# A minibinder for a Bacteroidales carbohydrate-binding domain-containing protein

The surface that this binder covers is made of loops, where hydrophobic side chains lie among acidic ones and exposed backbone. It belongs to a carbohydrate-binding domain-containing protein from Bacteroidales, and the sequence shown may be a single domain of it. Nothing here is assayed: all structures and effects on binding are a model's predictions.

Target: MEIRKIAGIAPDDRAAVDEAFAGIEPLPVACCNWPAEFPYAPEVSFRMFHTGDWLMLRFDVAERYTAALVTEDNGEVWTDSCAEFFIAPDTGMYYNFETTCIGRMLLGARKSRTEAEHASPEVLAGVKRYTTLPCGEPFAEREGDNRWSLTLAIPPQALFRHALTDWSGLKARMNLYKCGDNLSHPHFLSWRPIRTEKPDFHRPEFFGEVTFEK

Starting binder: GSRKLSPEERKEMLLGFARVYAKLRSVLRQKKRMEPSPEEKMEQVKRELERLKKRFGGNDVFDKIYAAAKRWVETGKGSEELHRVLKEAEQ

Computed backbone of the complex, before any changes:
Amino acid sequence: MEIRKIAGIAPDDRAAVDEAFAGIEPLPVACCNWPAEFPYAPEVSFRMFHTGDWLMLRFDVAERYTAALVTEDNGEVWTDSCAEFFIAPDTGMYYNFETTCIGRMLLGARKSRTEAEHASPEVLAGVKRYTTLPCGEPFAEREGDNRWSLTLAIPPQALFRHALTDWSGLKARMNLYKCGDNLSHPHFLSWRPIRTEKPDFHRPEFFGEVTFEK
Amino acid sequence: GSRKLSPEERKEMLLGFARVYAKLRSVLRQKKRMEPSPEEKMEQVKRELERLKKRFGGNDVFDKIYAAAKRWVETGKGSEELHRVLKEAEQ
Repeated sequence: MEIRKIAGIAPDDRAAVDEAFAGIEPLPVACCNWPAEFPYAPEVSFRMFHTGDWLMLRFDVAERYTAALVTEDNGEVWTDSCAEFFIAPDTGMYYNFETTCIGRMLLGARKSRTEAEHASPEVLAGVKRYTTLPCGEPFAEREGDNRWSLTLAIPPQALFRHALTDWSGLKARMNLYKCGDNLSHPHFLSWRPIRTEKPDFHRPEFFGEVTFEK
Repeated sequence: GSRKLSPEERKEMLLGFARVYAKLRSVLRQKKRMEPSPEEKMEQVKRELERLKKRFGGNDVFDKIYAAAKRWVETGKGSEELHRVLKEAEQ
């Protein structure tokens, strides 16, 4: 898959960002890999482009149950309504960007699920986060027709164990996920299929190949 | 009497119990080998209940919710009761 370059868009120019995303077809985060135990599959999609200086990623979520109880970056974000982006810029490591519906983010540099280094507050602050929900305002689980959109602007420096300064021309592997471990209906959705006995998102062998347009 | 809580204190208390409820529910579902373990999650719940009692104890709404949560911790049953009293308190 090629990630289109659209130059000259600042992440805080919300209208320009919205217009750019409107020209991109959404891709589903719809692989329900463990349906016997986790059959609930909310409607999730993503759109992605880059500016060279920023990877622009938007999740759109429609789900019956939404919760946002995590209050700190690098907290247990997977327990809330959580959208996830995993990227491997080479074969040695991958990074996980796990973000709740209100913008709380865990960011790690990893060799595996258990061998990880979490980003400093300064690195986390470099990732811009925009949500259609009141940012940073926690709430208990809501049941109903819950719809939210999360936009991330990710600088290359967020890959803090690599010397990347421009997204242009990068060849990488990635996957995208949706979860909510403490919701009334826990679920595990992915963009690319995962073939394991139990839920496990930390599987770089199942990531899809992408190229960032020059 | 009952200790009074500001609207902001009441909201904070209810979010605290929402976290307790969500964690207790996750304990019911969890297979033993996942992290944190069900035993670790239960210890986290007990510590959070102690923290909430220290901060909000003596309020009538708090005491009612706390009793339901403690019954669940002690017996392993009571998810519907805790959920019901939380929903009532949000009104």

The binder is a helical protein of 91 residues that meets the target mainly through helix 1. The trials form a ranked series of variants, each made from the best design so far and compared with it. Target residues are always marked as such, and all others are the binder's.

## Around the target's acidic side chains

Problem 1. Arg10Tyr, Ser26Gln and Lys31Leu all lie in helix 1. Arg10 has no lasting target contact, Ser26 grazes target Asn182, and Lys31 forms a salt bridge with target Glu37. Is predicted binding better after these substitutions, or not?

Solution. Not. It's predicted to be far worse, and the binder can no longer be placed with confidence. Losing the salt bridge or crowding position 26 could be responsible, but the effects cannot be separated.

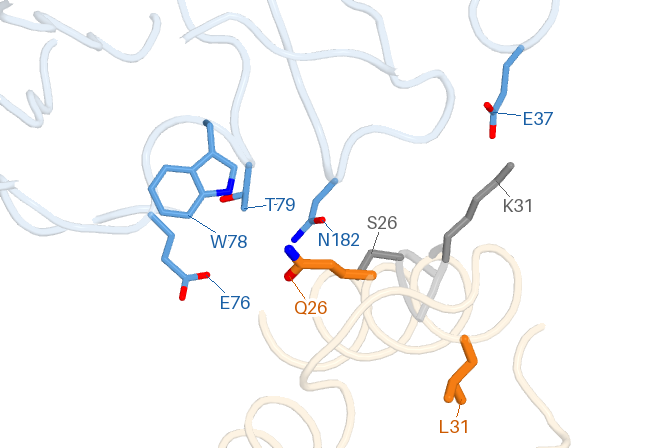
Ser26Gln and Lys31Leu near target Glu37, Glu76 and Asn182, with old side chains in gray, new ones in orange and target residues in blue. Here and below, any dashes link polar atoms that lie close in one sampled model; only those that persist from model to model count as bonds in the text.

Problem 2. Lys23 in helix 1 forms a salt bridge with target Glu76, while Met34 in a loop and Met42 in helix 2 have no regular partner on the target. Any binding benefit from Lys23Gly, Met34Lys and Met42His?

Solution. Yes, a predicted benefit, and all three carry forward. The binder shifts, leaving Gly23 just brushing target Asn182. Ser26 now rests against that asparagine, Ser26 and Lys41 hydrogen-bond to it, and Arg33 escapes the like charge of target Lys198. Removing the long side chain at 23 may allow a better fit, though no substitution can be credited alone.

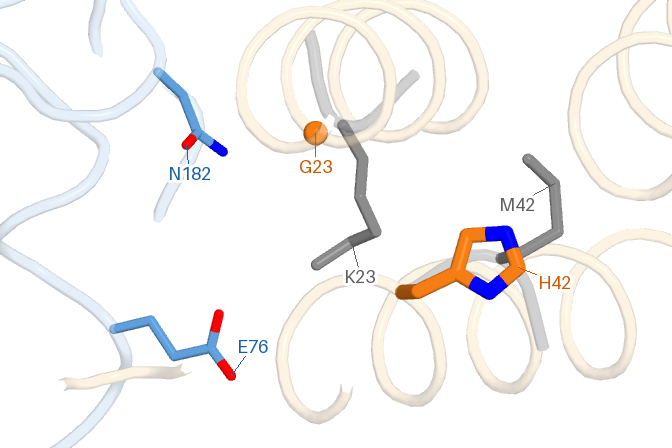
Lys23Gly and Met42His with target Glu76 and Asn182.

Problem 3. Gln44 in helix 2 hydrogen-bonds to target Glu76. May I ask whether Gln44Glu is bad news for binding?

Solution. No, the prediction is neither good nor bad, and Gln44 stays. Glu44 puts a negative charge near target Glu76, which looks unfavorable, so the contacts do not explain the tolerance.

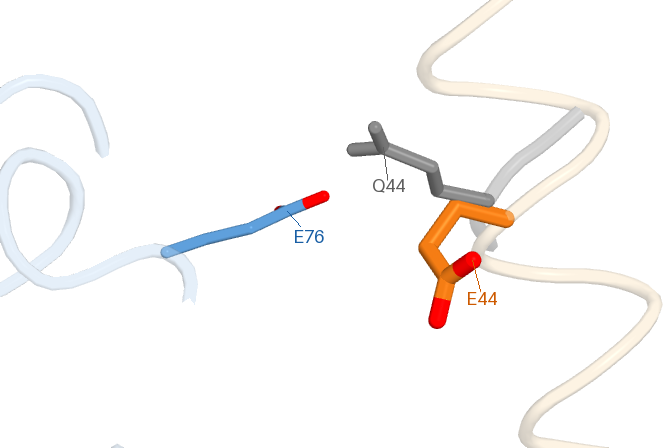
Gln44Glu with target Glu76.

## The arginines of helix 1

Problem 4. Arg19 lies against target Leu69 and hydrogen-bonds to its backbone. Arg25 forms a salt bridge with target Glu141, hydrogen-bonds to the backbone of target Asn182 and rests on target Ser184. Lys32 skims target Lys198. Is binding better after Arg19Met, Arg25Lys and Lys32Ile, or not?

Solution. Not. Computed binding is far worse. In a shifted pose, Met19 still touches target Leu69 but lacks the hydrogen bond, Lys25 keeps only the backbone bond, and Ser26 lets go of target Asn182. The gains, including Ile32 against target Phe38 and Phe188, apparently cannot replace the lost polar contacts.

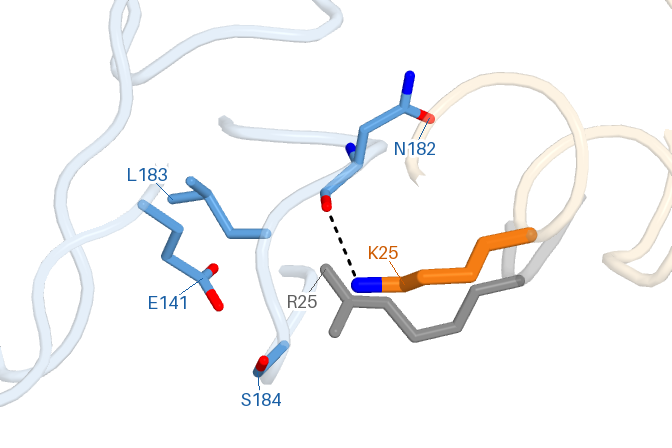
Arg25Lys with target Glu141, Asn182, Leu183 and Ser184.

Problem 5. Arg19His changes only the residue that meets both the side chain and the backbone of target Leu69. Any binding benefit?

Solution. None. It's a large predicted liability, and no reliable pose emerges. Histidine is shorter and mostly uncharged, so it probably cannot lie along the leucine and reach its backbone as arginine does.

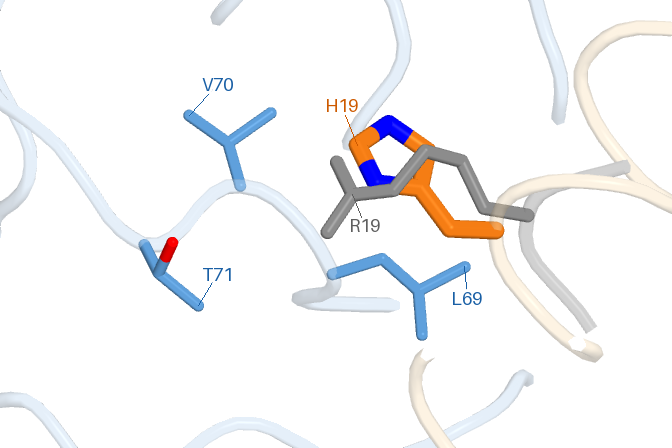
Arg19His with target Leu69, Val70 and Thr71.

Problem 6. Arg25 links target Glu141, Asn182 and Ser184. I would like to ask, if you don't mind, whether Arg25Gln is bad news for binding.

Solution. Yes, the prediction is very bad news. Gln25 holds no lasting contact, the binder moves, and Ser26 and Lys41 loosen their hold on target Asn182. This lone substitution suggests that arginine's charge and reach help position the whole helix.

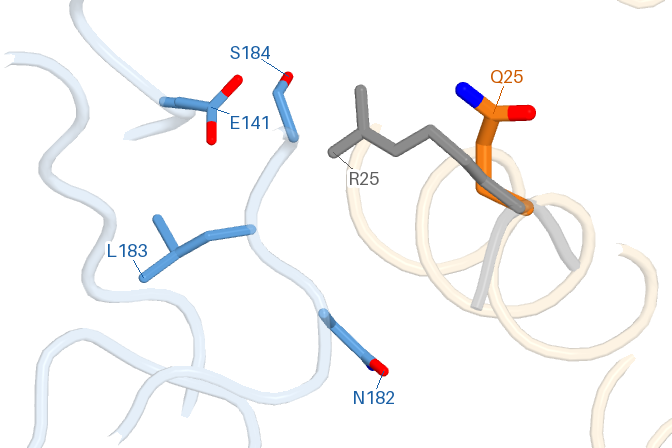
Arg25Gln with target Glu141, Asn182, Leu183 and Ser184.

Problem 7. Leu15 sits on target Pro138 and Phe139. Arg29 rests on target Ser184 and hydrogen-bonds to its backbone. Arg33 pairs with target Asp181 and touches target Phe188, close to the like charge of target Arg113. Is binding better after Leu15Ile, Arg29Ile and Arg33Pro, or not?

Solution. Not. It's modelled as far worse. Ile15 keeps its partners and adds target Leu69, but Ile29 reaches only target Pro186, and Pro33 merely skims the surface. The arginines' lost polar bonds are a plausible cause, and proline may also distort the helix end.

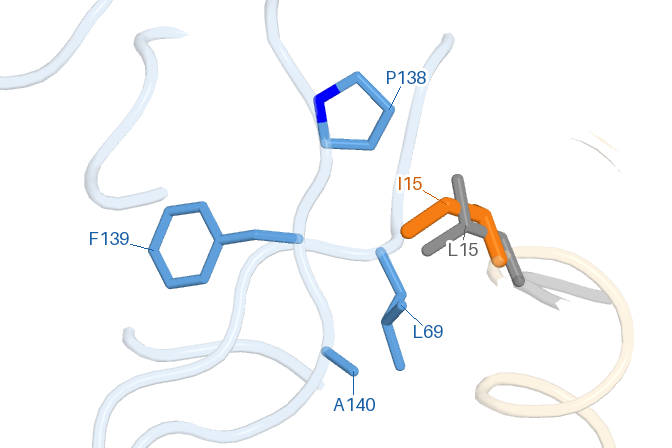
Leu15Ile with target Leu69, Pro138, Phe139 and Ala140.

Problem 8. Leu15 covers target Pro138 and Phe139, Arg25 bridges to target Glu141, and Gln44 hydrogen-bonds to target Glu76. Any binding benefit from Leu15Arg, Arg25Thr and Gln44Arg?

Solution. None. Together they are a large predicted liability, with no dependable placement. A charge on a hydrophobic patch and a threonine too short to do arginine's job could each contribute.

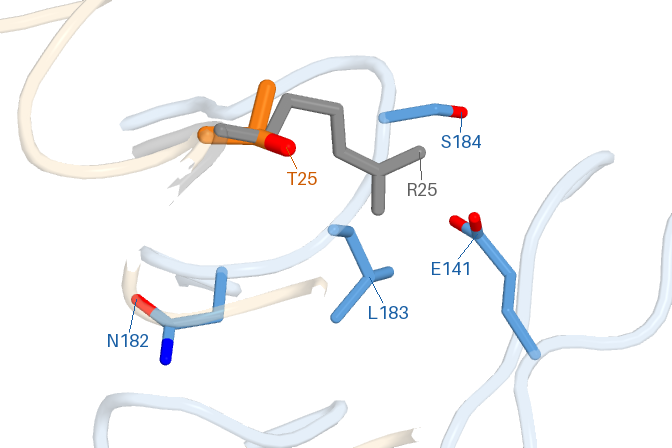
Arg25Thr, laid onto the earlier design's pose, with target Glu141, Asn182 and Ser184.

## Small side chains facing target Leu69 and Asn182

Problem 9. Target Asn182 receives a light touch from Ala22 and hydrogen bonds from Lys41 and Arg25, which also pairs with target Glu141. May I ask whether Ala22His, Arg25Met and Lys41Val are bad news for binding?

Solution. Yes, predicted binding is far worse, and the pose is uncertain. Methionine and valine side chains cannot supply those polar bonds, and histidine may be too bulky for its place.

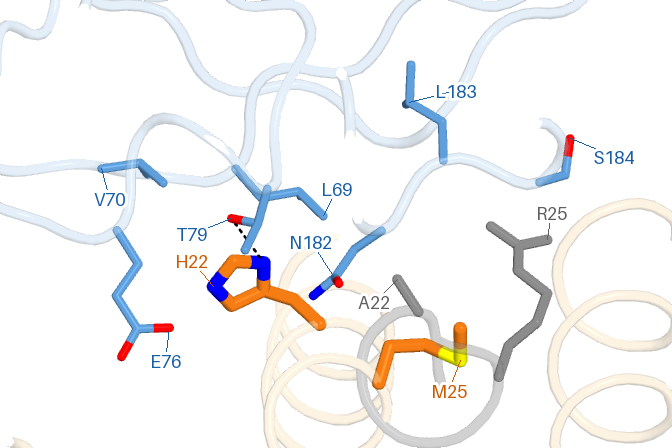
Ala22His and Arg25Met with target residues including Leu69, Glu76, Asn182 and Ser184.

Problem 10. Ala18 nestles against target Leu69, Gly23 grazes target Asn182, and loop residue Glu35 leans on target Arg113. Is binding better after Ala18Val, Gly23Ile and Glu35Trp, or not?

Solution. Not. It's expected to be far worse, with no trustworthy pose to inspect. Every substitution adds bulk, which may hold the binder off the surface, but the blame cannot be apportioned.

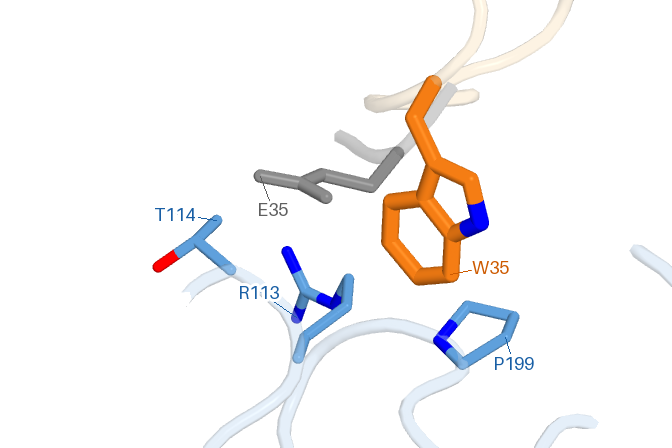
Glu35Trp with target Arg113, Thr114 and Pro199.

Problem 11. Ala22 in helix 1 only brushes target Asn182. Any binding benefit from Ala22Gly?

Solution. None. It's a large computed liability, and the binder finds no convincing position. So slight a contact hardly explains this. More likely, consecutive glycines at 22 and 23 make the helix too flexible between Arg19 and Arg25.

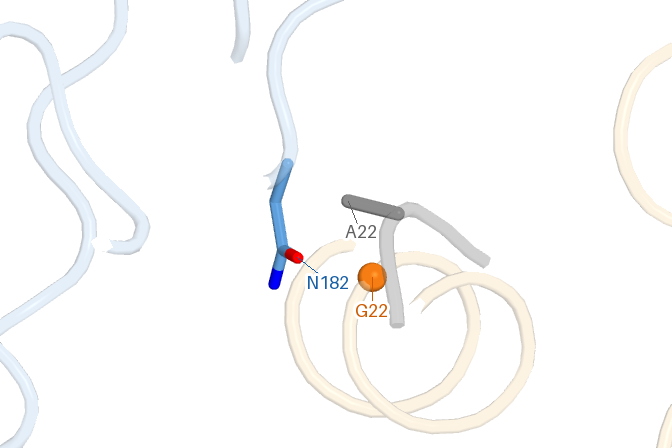
Ala22Gly with target Asn182.

Problem 12. Arg19 holds target Leu69, Ser26 hydrogen-bonds to target Asn182 and the backbone of target Asp181, and Lys41 also bonds to target Asn182. I would like to ask whether Arg19Met, Ser26Asp and Lys41Phe are bad news for binding.

Solution. Yes, the model makes them very bad news and leaves the pose unresolved. The trial removes hydrogen-bond donors and brings a negative charge toward an acidic region, either of which could hurt.

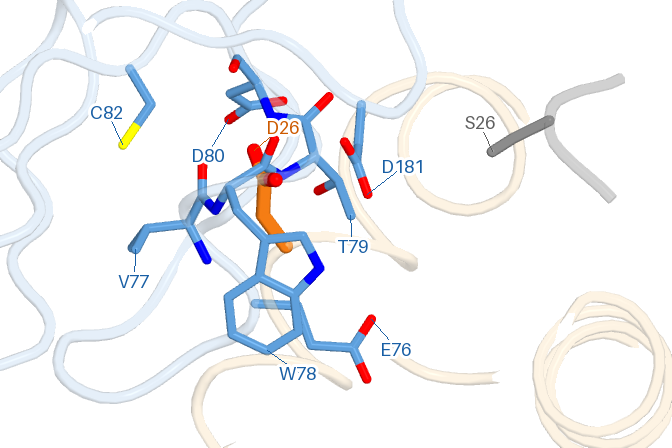
Ser26Asp, laid onto the earlier design's pose, with target residues including Glu76, Asp80 and Asp181.

## The contact face and the helices supporting it

Problem 13. Pro38, early in helix 2, has no lasting target contact. Is binding better after Pro38Ala, or not?

Solution. Better, yes, by prediction, and Ala38 carries forward. It makes no steady contact either, but the binder shifts. Arg33 settles on target Phe38, Lys41 trades target Asn182 for a salt bridge with target Glu76, and Ser26 sits less snugly on that asparagine. Removing proline's backbone constraint may let the helices adjust.

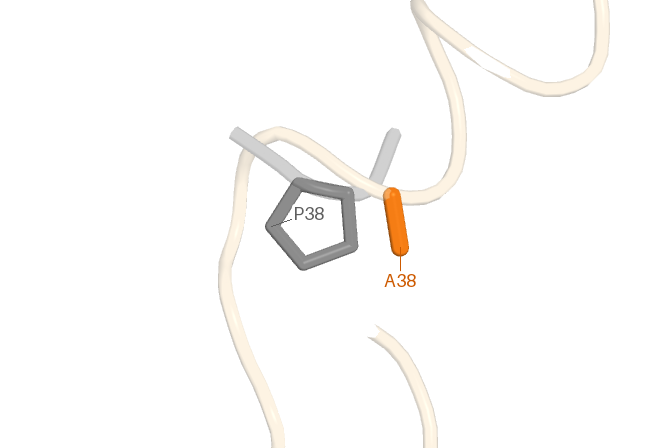
Pro38Ala, with no target residue close enough to draw.

Problem 14. Ala22 grazes target Asn182, Arg25 joins target Glu141, Asn182 and Ser184, and Arg33 lies on target Phe38. Any binding benefit from Ala22Leu, Arg25Asn and Arg33Leu?

Solution. None. They are a large predicted liability. Leu22 reaches target Glu141, but Asn25 has no steady partner and Leu33 only skims target Glu37 and Phe38. Arg29 loses its bond to the backbone of target Leu183, and Lys41 its salt bridge. Losing Arg25 is a likely contributor, given the result of Arg25Gln.

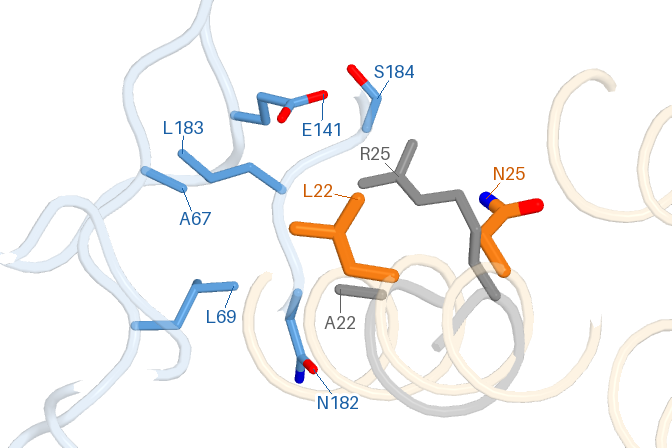
Arg25Asn and Ala22Leu with target residues including Leu69, Glu141, Asn182 and Ser184.

Problem 15. Arg84 in helix 4 has no regular contact with the target. May I ask whether Arg84Lys is bad news for binding?

Solution. No, neither good nor bad in the model, so Arg84 stays. Lys84 also has no target partner, and exchanging like charges there presumably changes little.

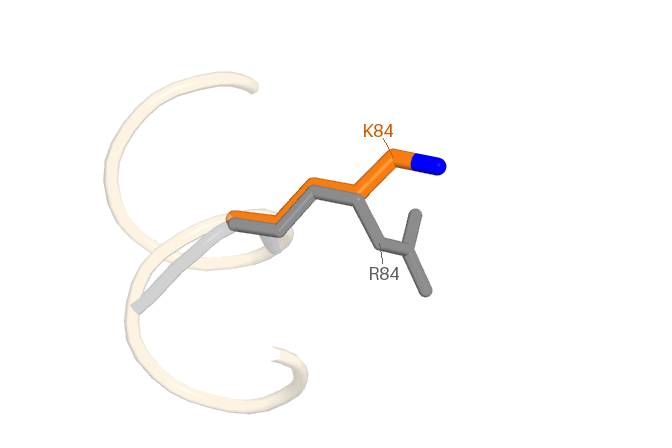
Arg84Lys, with no target residue near enough to show.

Problem 16. Leu24 sits in helix 1 without any steady target contact. Is binding better after Leu24Phe, or not?

Solution. Better, yes, as computed, and Phe24 carries forward. It has no lasting target contact either, but Ser26 again fits closely against target Asn182. The ring may improve packing within the binder, which the interface contacts cannot confirm.

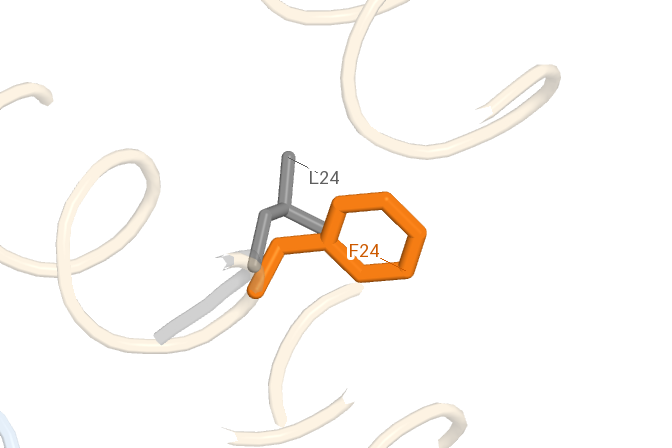
Leu24Phe, with no target residue within drawing range.

## The contact with target Leu69

Problem 17. The methyl group of Ala18 meets target Leu69. Any binding benefit from Ala18Leu?

Solution. None. It's a large predicted liability. Leu18 still touches target Leu69 and Lys41 regains target Asn182, but Leu15 leaves target Phe139 and Arg29 loses its bond to the backbone of target Ser184. The bigger side chain probably acts as a wedge, disturbing contacts in both directions along the helix.

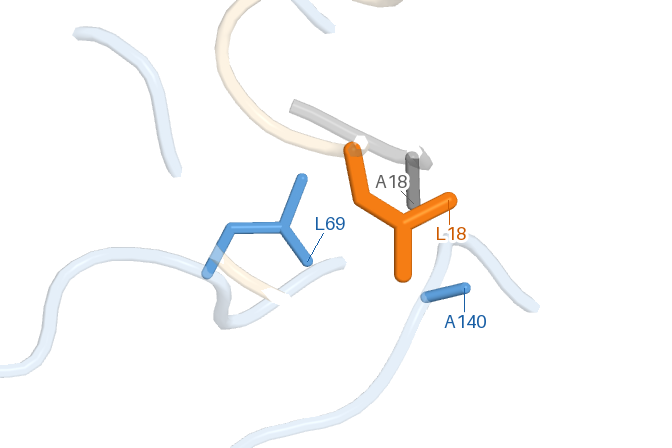
Ala18Leu with target Leu69 and Ala140.

Problem 18. Ala18Val replaces the same alanine against target Leu69. If you don't mind my asking, is it bad news for binding?

Solution. Yes, predicted binding is worse, though less so than with leucine. Val18 keeps target Leu69, and both it and Leu15 gain target Ala140, while Ser26 loses its close fit on target Asn182. Even modest bulk may displace the helix, and valine also suits helices less well than alanine.

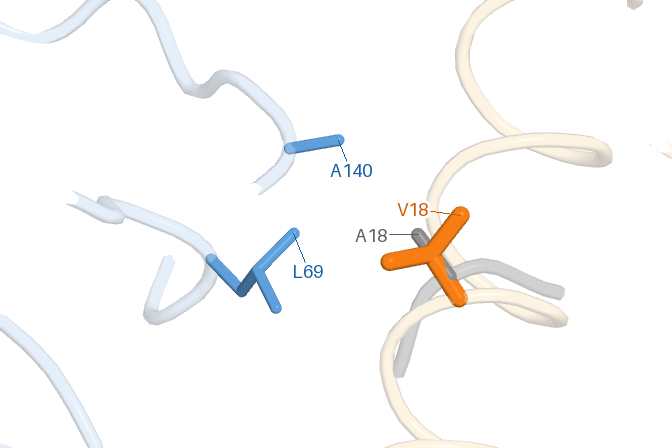
Ala18Val with target Leu69 and Ala140.

## The whole interface

The best design overall comes from trial 16 and carries Lys23Gly, Leu24Phe, Met34Lys, Pro38Ala and Met42His. It is predicted to bind far better than the start, with a confidently modelled interface.

Final binder: GSRKLSPEERKEMLLGFARVYAGFRSVLRQKKRKEPSAEEKHEQVKRELERLKKRFGGNDVFDKIYAAAKRWVETGKGSEELHRVLKEAEQ

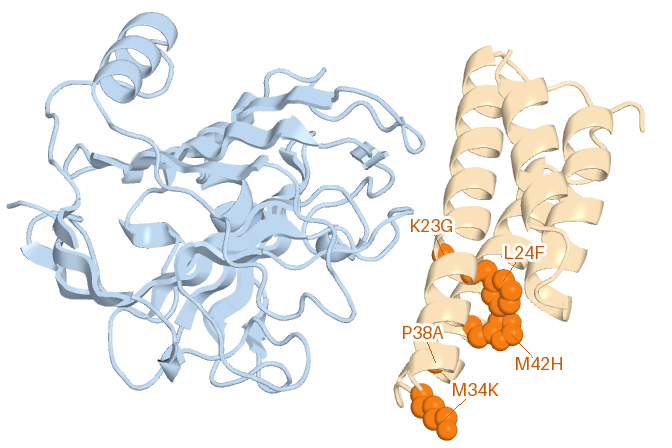
The final complex, with the target in pale blue, the binder in pale orange and side chains that differ from the start as orange spheres.

The predictions favor a helix with a hydrophobic patch followed by hydrogen-bond donors that reach into the target's loops. Leu15 covers target Pro138 and Phe139, beside a salt bridge from Lys11 to target Glu137 that no trial tests. Position 18 does best as a small alanine against target Leu69. Arginine is favored at 19, for that leucine and its backbone, and at 25, to join target Glu141, Asn182 and Ser184. Further along, Ser26 bonds to target Asn182, Arg29 to the backbone of target Leu183 and Ser184, and Arg33 rests on target Phe38, although these positions are varied only in combinations.

The predictions disfavor bulk at 18, glycine at 22 beside Gly23, and every tested replacement of Arg19 or Arg25. They favor keeping those residues and adjusting the structure around them, as Phe24 and Ala38 appear to do without any steady target contact of their own.